What does this glutaredoxin-like protein want from an antibody? A mutation-by-mutation walk through one modelled interface

The difficulty with this site is that it asks for two kinds of chemistry at once. One part is greasy and aromatic, with a tryptophan, a phenylalanine and a cysteine close together. Around it sit charged side chains of both signs and loops whose backbone can hydrogen bond. A binder has to fill the first without mishandling the second. The target is a glutaredoxin-like protein from Saccharomycetaceae, the family of baker's yeast, and the binder is an antibody Fv. Every call on binding below is a prediction drawn from a modelled interface, and the structures are computed too; nothing here has been measured.

Target sequence: MSRIKELFRSMHTSRILLHDTKVKLTFFSKPSCGLCEQAKEVIDDVFEKEEFHNKGIQLDVININDRRNAKWWKEYCFDIPVLHIEKIGDPRSCTKILHFLEEEDVSEKIRKMQSS

Starting antibody, heavy then light variable domain: VH: QVQLQQSGPGLVKPSQTLSLTCTVAGGSISNIDLFWSWIRQPAGKGLEWIGRIAYLGPTRYNPSLKSRVTISVDTSKNQFSLRLSSVTAEDTAVYYCAREENLEYYNLPAMSVWGKGTTVTVSS VL: AIRMTQSPSSLSASVGDRVTITCQASQDISIALNWYQQKPGKAPKLLIYVASKLHTGVPSRFSGSGFGTDFTFTISSLQPEDIATYYCQQSLKSPLTFGQGTKLEIK

The predicted pose of the binder on its target:
Amino acid sequence: MSRIKELFRSMHTSRILLHDTKVKLTFFSKPSCGLCEQAKEVIDDVFEKEEFHNKGIQLDVININDRRNAKWWKEYCFDIPVLHIEKIGDPRSCTKILHFLEEEDVSEKIRKMQSS
Amino acid sequence: QVQLQQSGPGLVKPSQTLSLTCTVAGGSISNIDLFWSWIRQPAGKGLEWIGRIAYLGPTRYNPSLKSRVTISVDTSKNQFSLRLSSVTAEDTAVYYCAREENLEYYNLPAMSVWGKGTTVTVSS
Amino acid sequence: AIRMTQSPSSLSASVGDRVTITCQASQDISIALNWYQQKPGKAPKLLIYVASKLHTGVPSRFSGSGFGTDFTFTISSLQPEDIATYYCQQSLKSPLTFGQGTKLEIK
């Protein structure tokens, strides 16, 4: 009985944390892309910073070569890798980084989204 | 081996539309990892990138020409084409088609295959 | 647009000489730099991509190096068939742009 209640509380807590997500990163990538792998390492390093732990920052990774992502392939096939950084609920806040990601530049853009 | 075969008229009158076609031989134009481009070179001068197309339709054009340029693809004919409207004597050049390719692990394309060129003269 | 500046505009060298051509980008392009050879009356031919990698079939006397804004192309021992104009080209940002070219002649 108590283990089942703890599982439900854990699920409820996860749902609450998703509701409180404030900043979304969307990383547009493809297979066999060295710049994409380098960019992903930068993103991973950014997410290892303590300042971003438990701060409502979401990351989605999009493979533009997947047929389900044809609209993104048409938009970004020339620009890969691409990173979107945006405030949830405010599409006009979106900032884009193309090709080369730098750890401090990504971090500063996240901080800017968190403070506005 | 992939070869690019160019066709189109070599003489165009001022104010008309220049139209060139490039046929892909020995390979398929329908490839998600390749881009198809046009480049021009006035006599005795450097190279100017005109633009590119991916086979599903996305294009990117040089801003200096964007208002006058259309690049299109016909996958059923394995061809891509250039249209340049309202031409003047300044559009006289050799026009090349090329395949842009990521030749290594990186996503930074290079023009790995070139057509032989079409000399286009804009003259009355 | 990213400007690409080559030096020198032309040069003459003897067979067997080491030849060096430089290319400078107006902004940081990392390794996004290609080199092409264009012989008189012919289409350009890709020699080097991503600053330093030889394209298939290109003789090992050709080499490239550089990062950021400053790039170098070298022919270690000039051959008679190397008479051409050489172009650098950046592939990082649209529009793709070429250097003005370097015309290489044999003395």

H: and L: mark the antibody's heavy and light chains, numbered sequentially along each chain. Residues without a prefix belong to the target. "The template" is the best design so far, and each mutant is built on it.

In the starting model, H:Phe35, H:Ala54, H:Leu56 and H:Pro58 cover the greasy patch of Trp73, Cys77 and Phe78. H:Asp33 forms a salt bridge with Lys30, and H:Arg60 forms one with Asp79. The third heavy-chain loop (CDR-H3) runs along Lys30 to Leu35, while the light chain reaches His99 and Phe100.

The first mutant is H:glutamate 104 to aspartate, in CDR-H3. Relative to the template, predicted binding persists unchanged, so the template stays as it is. Glu104 has no steady contact with the target, and neither does the aspartate. The mutation keeps the negative charge and shortens the side chain by one carbon, at a place where the target seems not to notice.

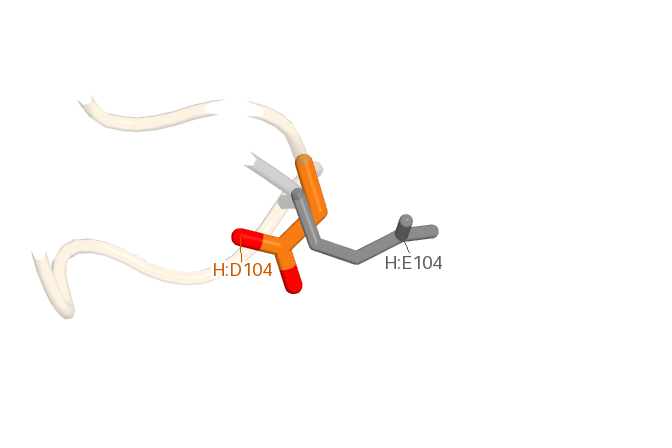
H:Glu104 to Asp, with the old side chain in gray and the new one in orange; target residues are blue in these close-ups, but none is near enough to be drawn here. Here and below, any dashes link polar atoms that lie close in one sampled model; the description keeps to bonds found in a majority of the models.

H:tyrosine 105 to glycine, when placed in the template, is predicted to leave binding to the target where it was. The template is kept. This CDR-H3 tyrosine lies against Gly34 and also shares a backbone-to-backbone hydrogen bond with it. Glycine gives up the side-chain contact but keeps the hydrogen bond. The likely reading is that the backbone matters more here than the ring.

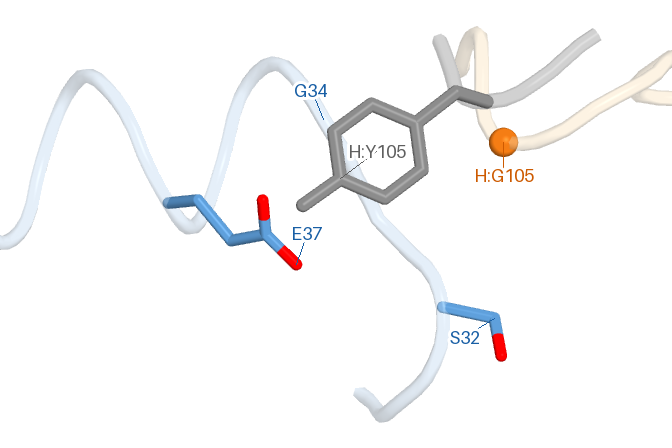
H:Tyr105 to Gly, drawn with target residues Ser32, Gly34 and Glu37.

It is a set of four whose consequences are reported here, H:phenylalanine 35 to arginine, H:leucine 56 to glutamine, H:tyrosine 106 to serine and L:leucine 92 to histidine: predicted binding worsens, and by a large margin. The template is kept. Before the change, H:Phe35 sits against Cys77 and Phe78, H:Leu56 against Trp73, and H:Tyr106 against Leu35. L:Leu92 touches His99 and Phe100, and its backbone hydrogen bonds to His99. The model of the mutant is too uncertain to say what replaces these contacts. Swapping so much greasy and aromatic surface for more polar side chains probably hurts, but the set can't say which mutation costs most.

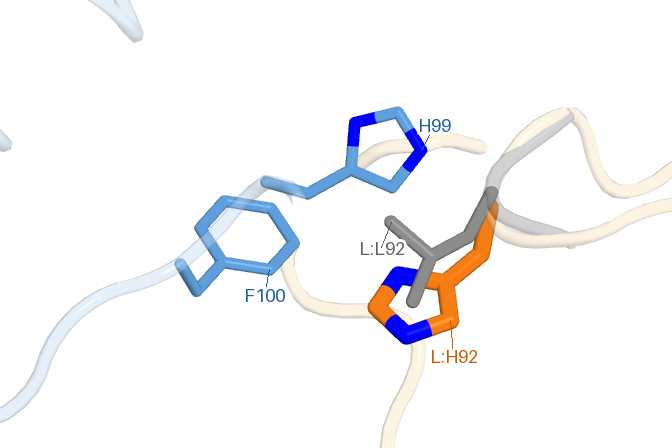
L:Leu92 to His, with the variant laid onto the earlier design's pose, beside target residues His99 and Phe100.

H:proline 58 to leucine: probably a much worse binder, so the template stands. The proline, in CDR-H2, touches Trp73, Lys74, Cys77 and Phe78. Leucine keeps only Lys74 and Phe78. Nearby, H:Asn107 trades its contact with Cys33 for one with Ile80. Both side chains are hydrophobic, so polarity is not the issue; the lost contact with Trp73 and Cys77 is the more likely cause.

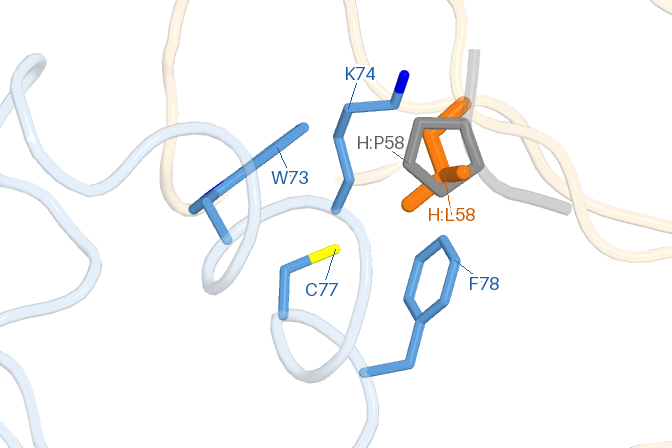
H:Pro58 to Leu, drawn with target residues Trp73, Lys74, Cys77 and Phe78.

Model output for another set of four, H:glutamate 101 to glycine, H:tyrosine 105 to glycine, L:serine 30 to tyrosine and L:lysine 93 to arginine: improved binding to the target. This mutant becomes the template. H:Glu101 had no steady contact and its glycine has none. H:Gly105 again keeps the backbone hydrogen bond to Gly34. L:Ser30 only touched Phe100, whereas L:Tyr30 covers Phe100 and also reaches Glu102, with a hydrogen bond. L:Arg93 just grazes Leu98. H:Leu108 and L:Ile31 now also meet Phe100, though L:Asp28 ends up near Glu102, an unfavorable pairing of like charges. The tyrosine, able to stack and hydrogen bond, is a plausible source of the gain, but nothing isolates it.

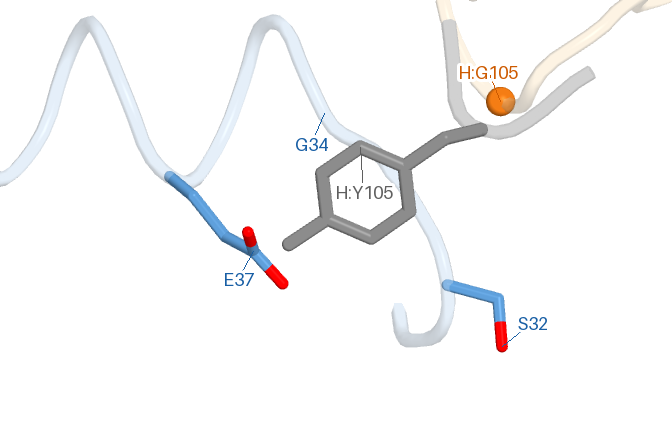
H:Tyr105 to Gly, drawn with target residues Ser32, Gly34 and Glu37.

Four more mutations go in together: H:aspartate 33 to tyrosine, H:proline 58 to glycine, H:asparagine 102 to aspartate and H:glycine 105 to proline. Relative to the template, predicted binding deteriorates, and the template is kept. H:Tyr33 loses the salt bridge with Lys30, but lies against that lysine and hydrogen bonds to Asn65 and to the backbone of Pro31. H:Gly58 merely brushes Phe78, where proline covered four residues. H:Asn102 had a slight contact with Lys30, and the aspartate has none that lasts. H:Pro105 loses the backbone hydrogen bond to Gly34. The lost contacts at 58 and 105 probably outweigh what Tyr33 gains, though the mutations can't be separated.

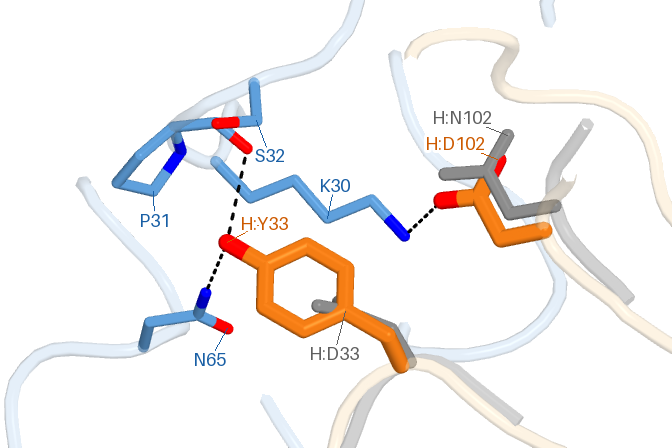
H:Asp33 to Tyr and H:Asn102 to Asp, drawn with target residues Lys30, Pro31, Ser32 and Asn65.

H:phenylalanine 35 to leucine with H:asparagine 102 to serine, when placed in the template, is predicted to shift binding unfavorably, and strongly so. The template is kept. H:Leu35 still meets Phe78 but no longer Cys77, and H:Ser102 loses the slight contact with Lys30. H:Asn107 gains Ile80, while the backbone hydrogen bond from L:Leu92 to His99 disappears. Leucine is smaller than phenylalanine and has no ring, which may leave the patch underfilled, but the pair is not resolved into its parts.

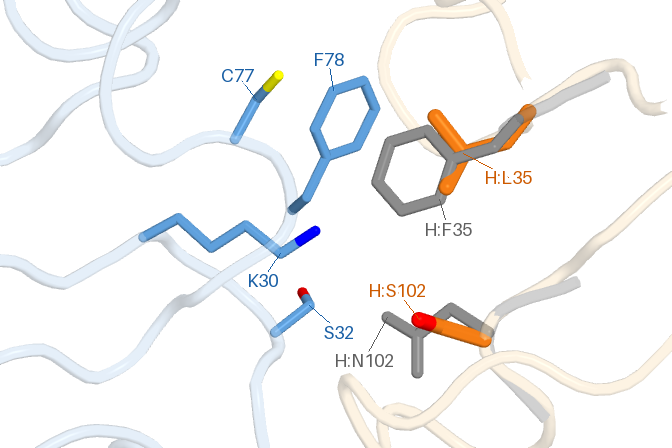
H:Phe35 to Leu and H:Asn102 to Ser, drawn with target residues Lys30, Ser32, Cys77 and Phe78.

It is H:phenylalanine 35 to arginine, now alone, whose consequences are reported here: predicted binding worsens. The template is unchanged. Arginine still covers Cys77 and Phe78 and even hydrogen bonds to the backbone of Cys77, and H:Asn107 picks up Ile80. However, the new positive charge sits close to Lys30, which is also positive. That repulsion probably outweighs the added contacts, a reminder that counting contacts can mislead.

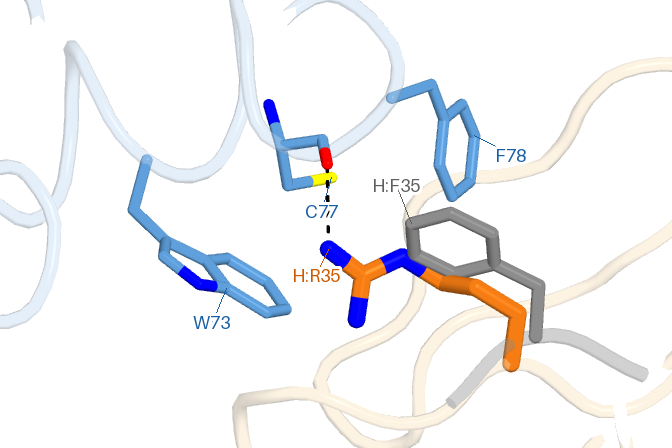
H:Phe35 to Arg, drawn with target residues Trp73, Cys77 and Phe78.

H:aspartate 33 to glutamate: probably a neutral change, and the template is kept. The longer acid keeps the salt bridge with Lys30 and adds a hydrogen bond to Asn65. Meanwhile, the backbone hydrogen bond from L:Leu92 to His99 is lost. Keeping the negative charge opposite Lys30 probably explains why so little changes.

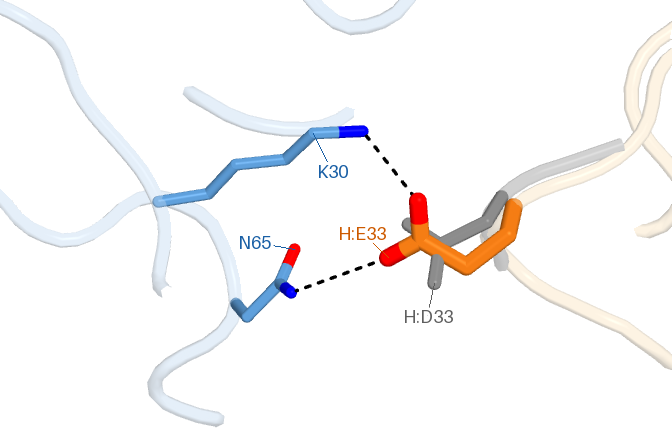
H:Asp33 to Glu, drawn with target residues Lys30 and Asn65.

Model output for H:phenylalanine 35 to aspartate: impaired binding to the target. The template stays. Phenylalanine covers both Cys77 and Phe78; aspartate retains only Phe78. A small, charged side chain is probably a poor substitute for a large aromatic one against this greasy surface.

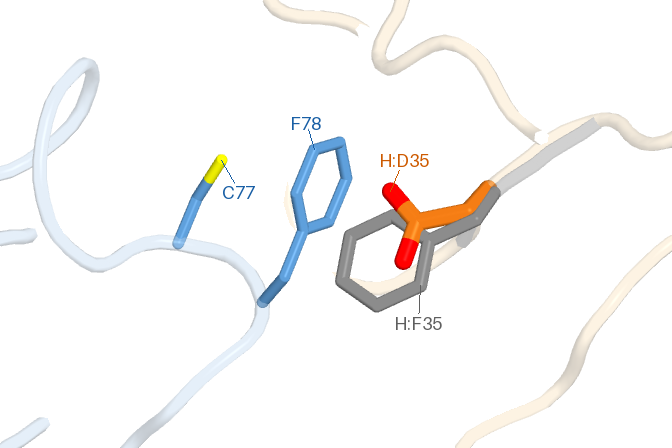
H:Phe35 to Asp, drawn with target residues Cys77 and Phe78.

The mutant H:proline 109 to tyrosine sits near the end of CDR-H3. Relative to the template, predicted binding improves, and this mutant becomes the template. The proline had no steady contact, while the tyrosine hydrogen bonds to Lys30. Elsewhere in the loop, H:Asn102 gains a hydrogen bond to the backbone of Ser32, and H:Tyr106 gains a backbone-to-backbone one with Leu35. These extra polar contacts are the likely source of the gain.

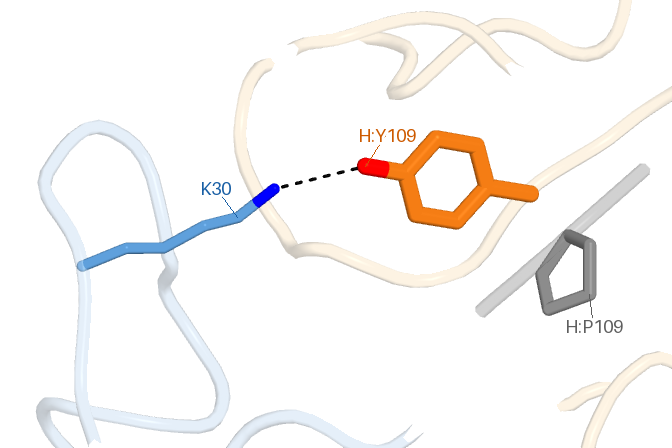
H:Pro109 to Tyr, drawn with target residue Lys30.

H:arginine 52 to tyrosine with H:asparagine 107 to tyrosine, when placed in the template, is predicted to shift binding unfavorably. The template is kept. At 52 little changes, since both side chains rest on Phe78. H:Asn107 hydrogen bonds to Lys30 and to the backbone of Ile80, and touches Lys30 and Cys33. H:Tyr107 touches Lys30, Ser32 and Cys33 but makes neither hydrogen bond. The hydrogen bonds from H:Asn102 to Ser32 and from H:Tyr109 to Lys30 go as well. More surface contact probably doesn't repay those losses, though the two mutations were made together.

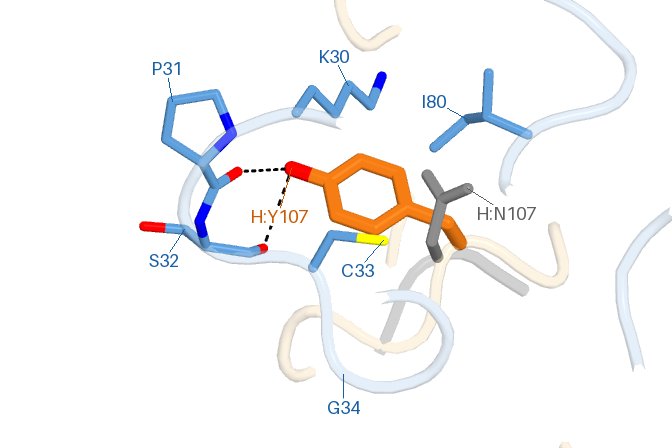
H:Asn107 to Tyr, drawn with target residues Lys30, Pro31, Ser32, Cys33, Gly34 and Ile80.

It is H:arginine 52 to proline with H:leucine 56 to arginine whose consequences are reported here: predicted binding worsens, by a large margin. The template is kept. H:Pro52 still touches Phe78. H:Arg56 stays against Trp73, adds Asn65 and hydrogen bonds to that residue's backbone. Around them the contacts reshuffle: H:Phe35 and H:Thr59 gain Trp73, and H:Thr59 also gains Cys77, while H:Ile32 and H:Pro58 lose Trp73 and H:Ala54 loses Phe78. A charged side chain may suit the tryptophan less well than leucine, but the pair leaves the cause open.

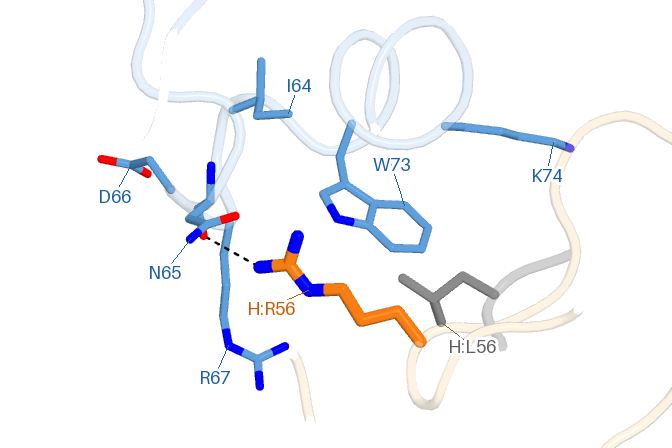
H:Leu56 to Arg, drawn with target residues Ile64, Asn65, Asp66, Arg67, Trp73 and Lys74.

H:tyrosine 109 to histidine with L:isoleucine 31 to asparagine: probably a better binder, and the new template. The contacts don't explain it. H:His109 gives up the tyrosine's hydrogen bond to Lys30 and has no steady contact of its own. L:Ile31 had none in this template, and L:Asn31 only skims Phe100. It does suggest that the hydrogen bond to Lys30 from position 109 can be spared.

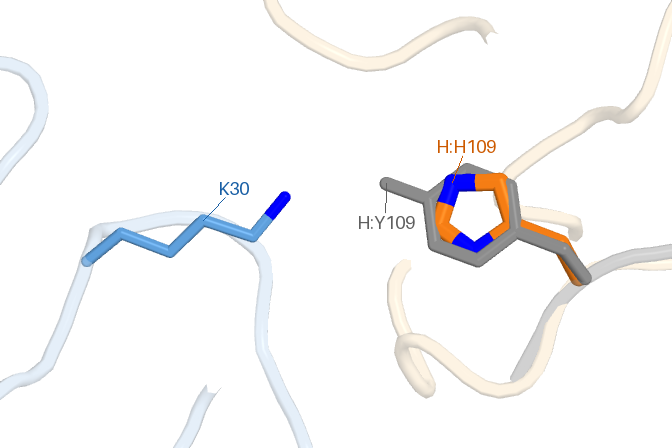
H:Tyr109 to His, drawn with target residue Lys30.

Model output for H:leucine 56 to tryptophan: strongly impaired binding to the target. The template is kept. The new side chain still lies against Trp73, as leucine did. H:His109 gains contact with Phe78 and a hydrogen bond to its backbone, but H:Gly105 loses its backbone hydrogen bond with Cys33, and H:Tyr106 loses the one with Leu35. Tryptophan is much larger than leucine, and its bulk probably disturbs the fit.

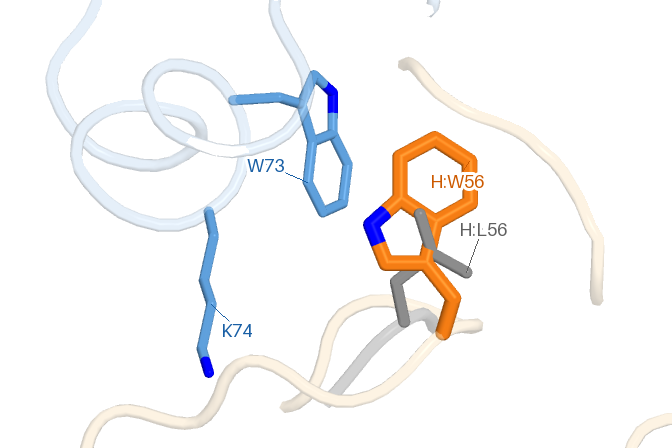
H:Leu56 to Trp, drawn with target residues Trp73 and Lys74.

The mutant H:leucine 108 to aspartate is another single change in CDR-H3. Relative to the template, predicted binding deteriorates, and the template is kept. Leucine rests on Leu35, whereas aspartate has no steady contact. Hydrogen bonds appear from the backbone of H:Ile32 to Trp73, from H:Asp33 to Asn65, and from H:His109 to the backbone of Phe78. Those of H:Asn102 with Ser32, H:Gly105 with Cys33 and H:Tyr106 with Leu35 vanish. Putting a charge where a greasy side chain met a leucine is the likely problem.

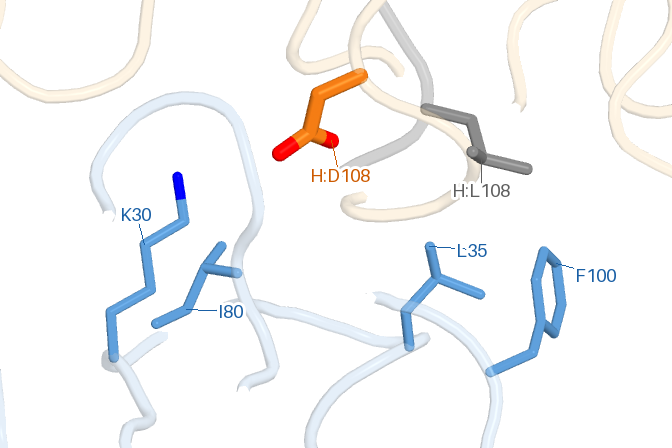
H:Leu108 to Asp, drawn with target residues Lys30, Leu35, Ile80 and Phe100.

The best design is therefore the mutant with H:His109 and L:Asn31, which also carries H:Gly101, H:Gly105, L:Tyr30 and L:Arg93. It is predicted to bind far better than the starting antibody.

Best design, heavy then light variable domain: VH: QVQLQQSGPGLVKPSQTLSLTCTVAGGSISNIDLFWSWIRQPAGKGLEWIGRIAYLGPTRYNPSLKSRVTISVDTSKNQFSLRLSSVTAEDTAVYYCAREGNLEGYNLHAMSVWGKGTTVTVSS VL: AIRMTQSPSSLSASVGDRVTITCQASQDIYNALNWYQQKPGKAPKLLIYVASKLHTGVPSRFSGSGFGTDFTFTISSLQPEDIATYYCQQSLRSPLTFGQGTKLEIK

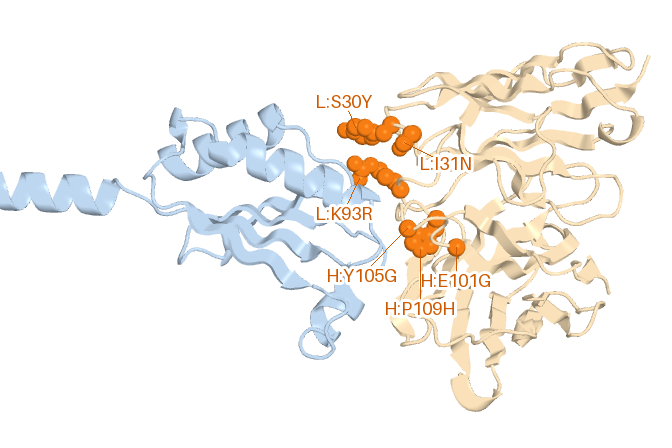
The whole final complex, with the target in pale blue, the binder in pale orange, and the side chains that differ from the start as orange spheres.

So what does this target want? Over Trp73, Cys77 and Phe78, the predictions favor a snug hydrophobic surface. H:35 should stay phenylalanine: arginine and aspartate each do worse alone, and leucine does worse alongside a second change. H:58 favors proline, since leucine alone is much worse and glycine sits in a losing set. H:56 favors leucine. Tryptophan there is much worse alone, and the polar or charged replacements appear only in losing combinations.

Opposite Lys30, H:33 favors an acid, and aspartate and glutamate look equivalent. Avoid adding positive charge nearby. Along the CDR-H3 loop, H:105 can be glycine as long as its backbone hydrogen bond survives; proline loses that bond, in a set that does worse. H:107 seems best left as asparagine for its hydrogen bonds, though its tyrosine mutant carried a second change. H:108 favors a hydrophobic side chain against Leu35.

On the light chain, tyrosine at L:30 is a promising partner for Phe100 and Glu102, though never tested alone. L:Asp28, close to Glu102, remains a possible weak spot. H:109 tolerates change and rewards it in both mutants that alter it, but the second gain is shared with L:31 and has no clear explanation in the contacts.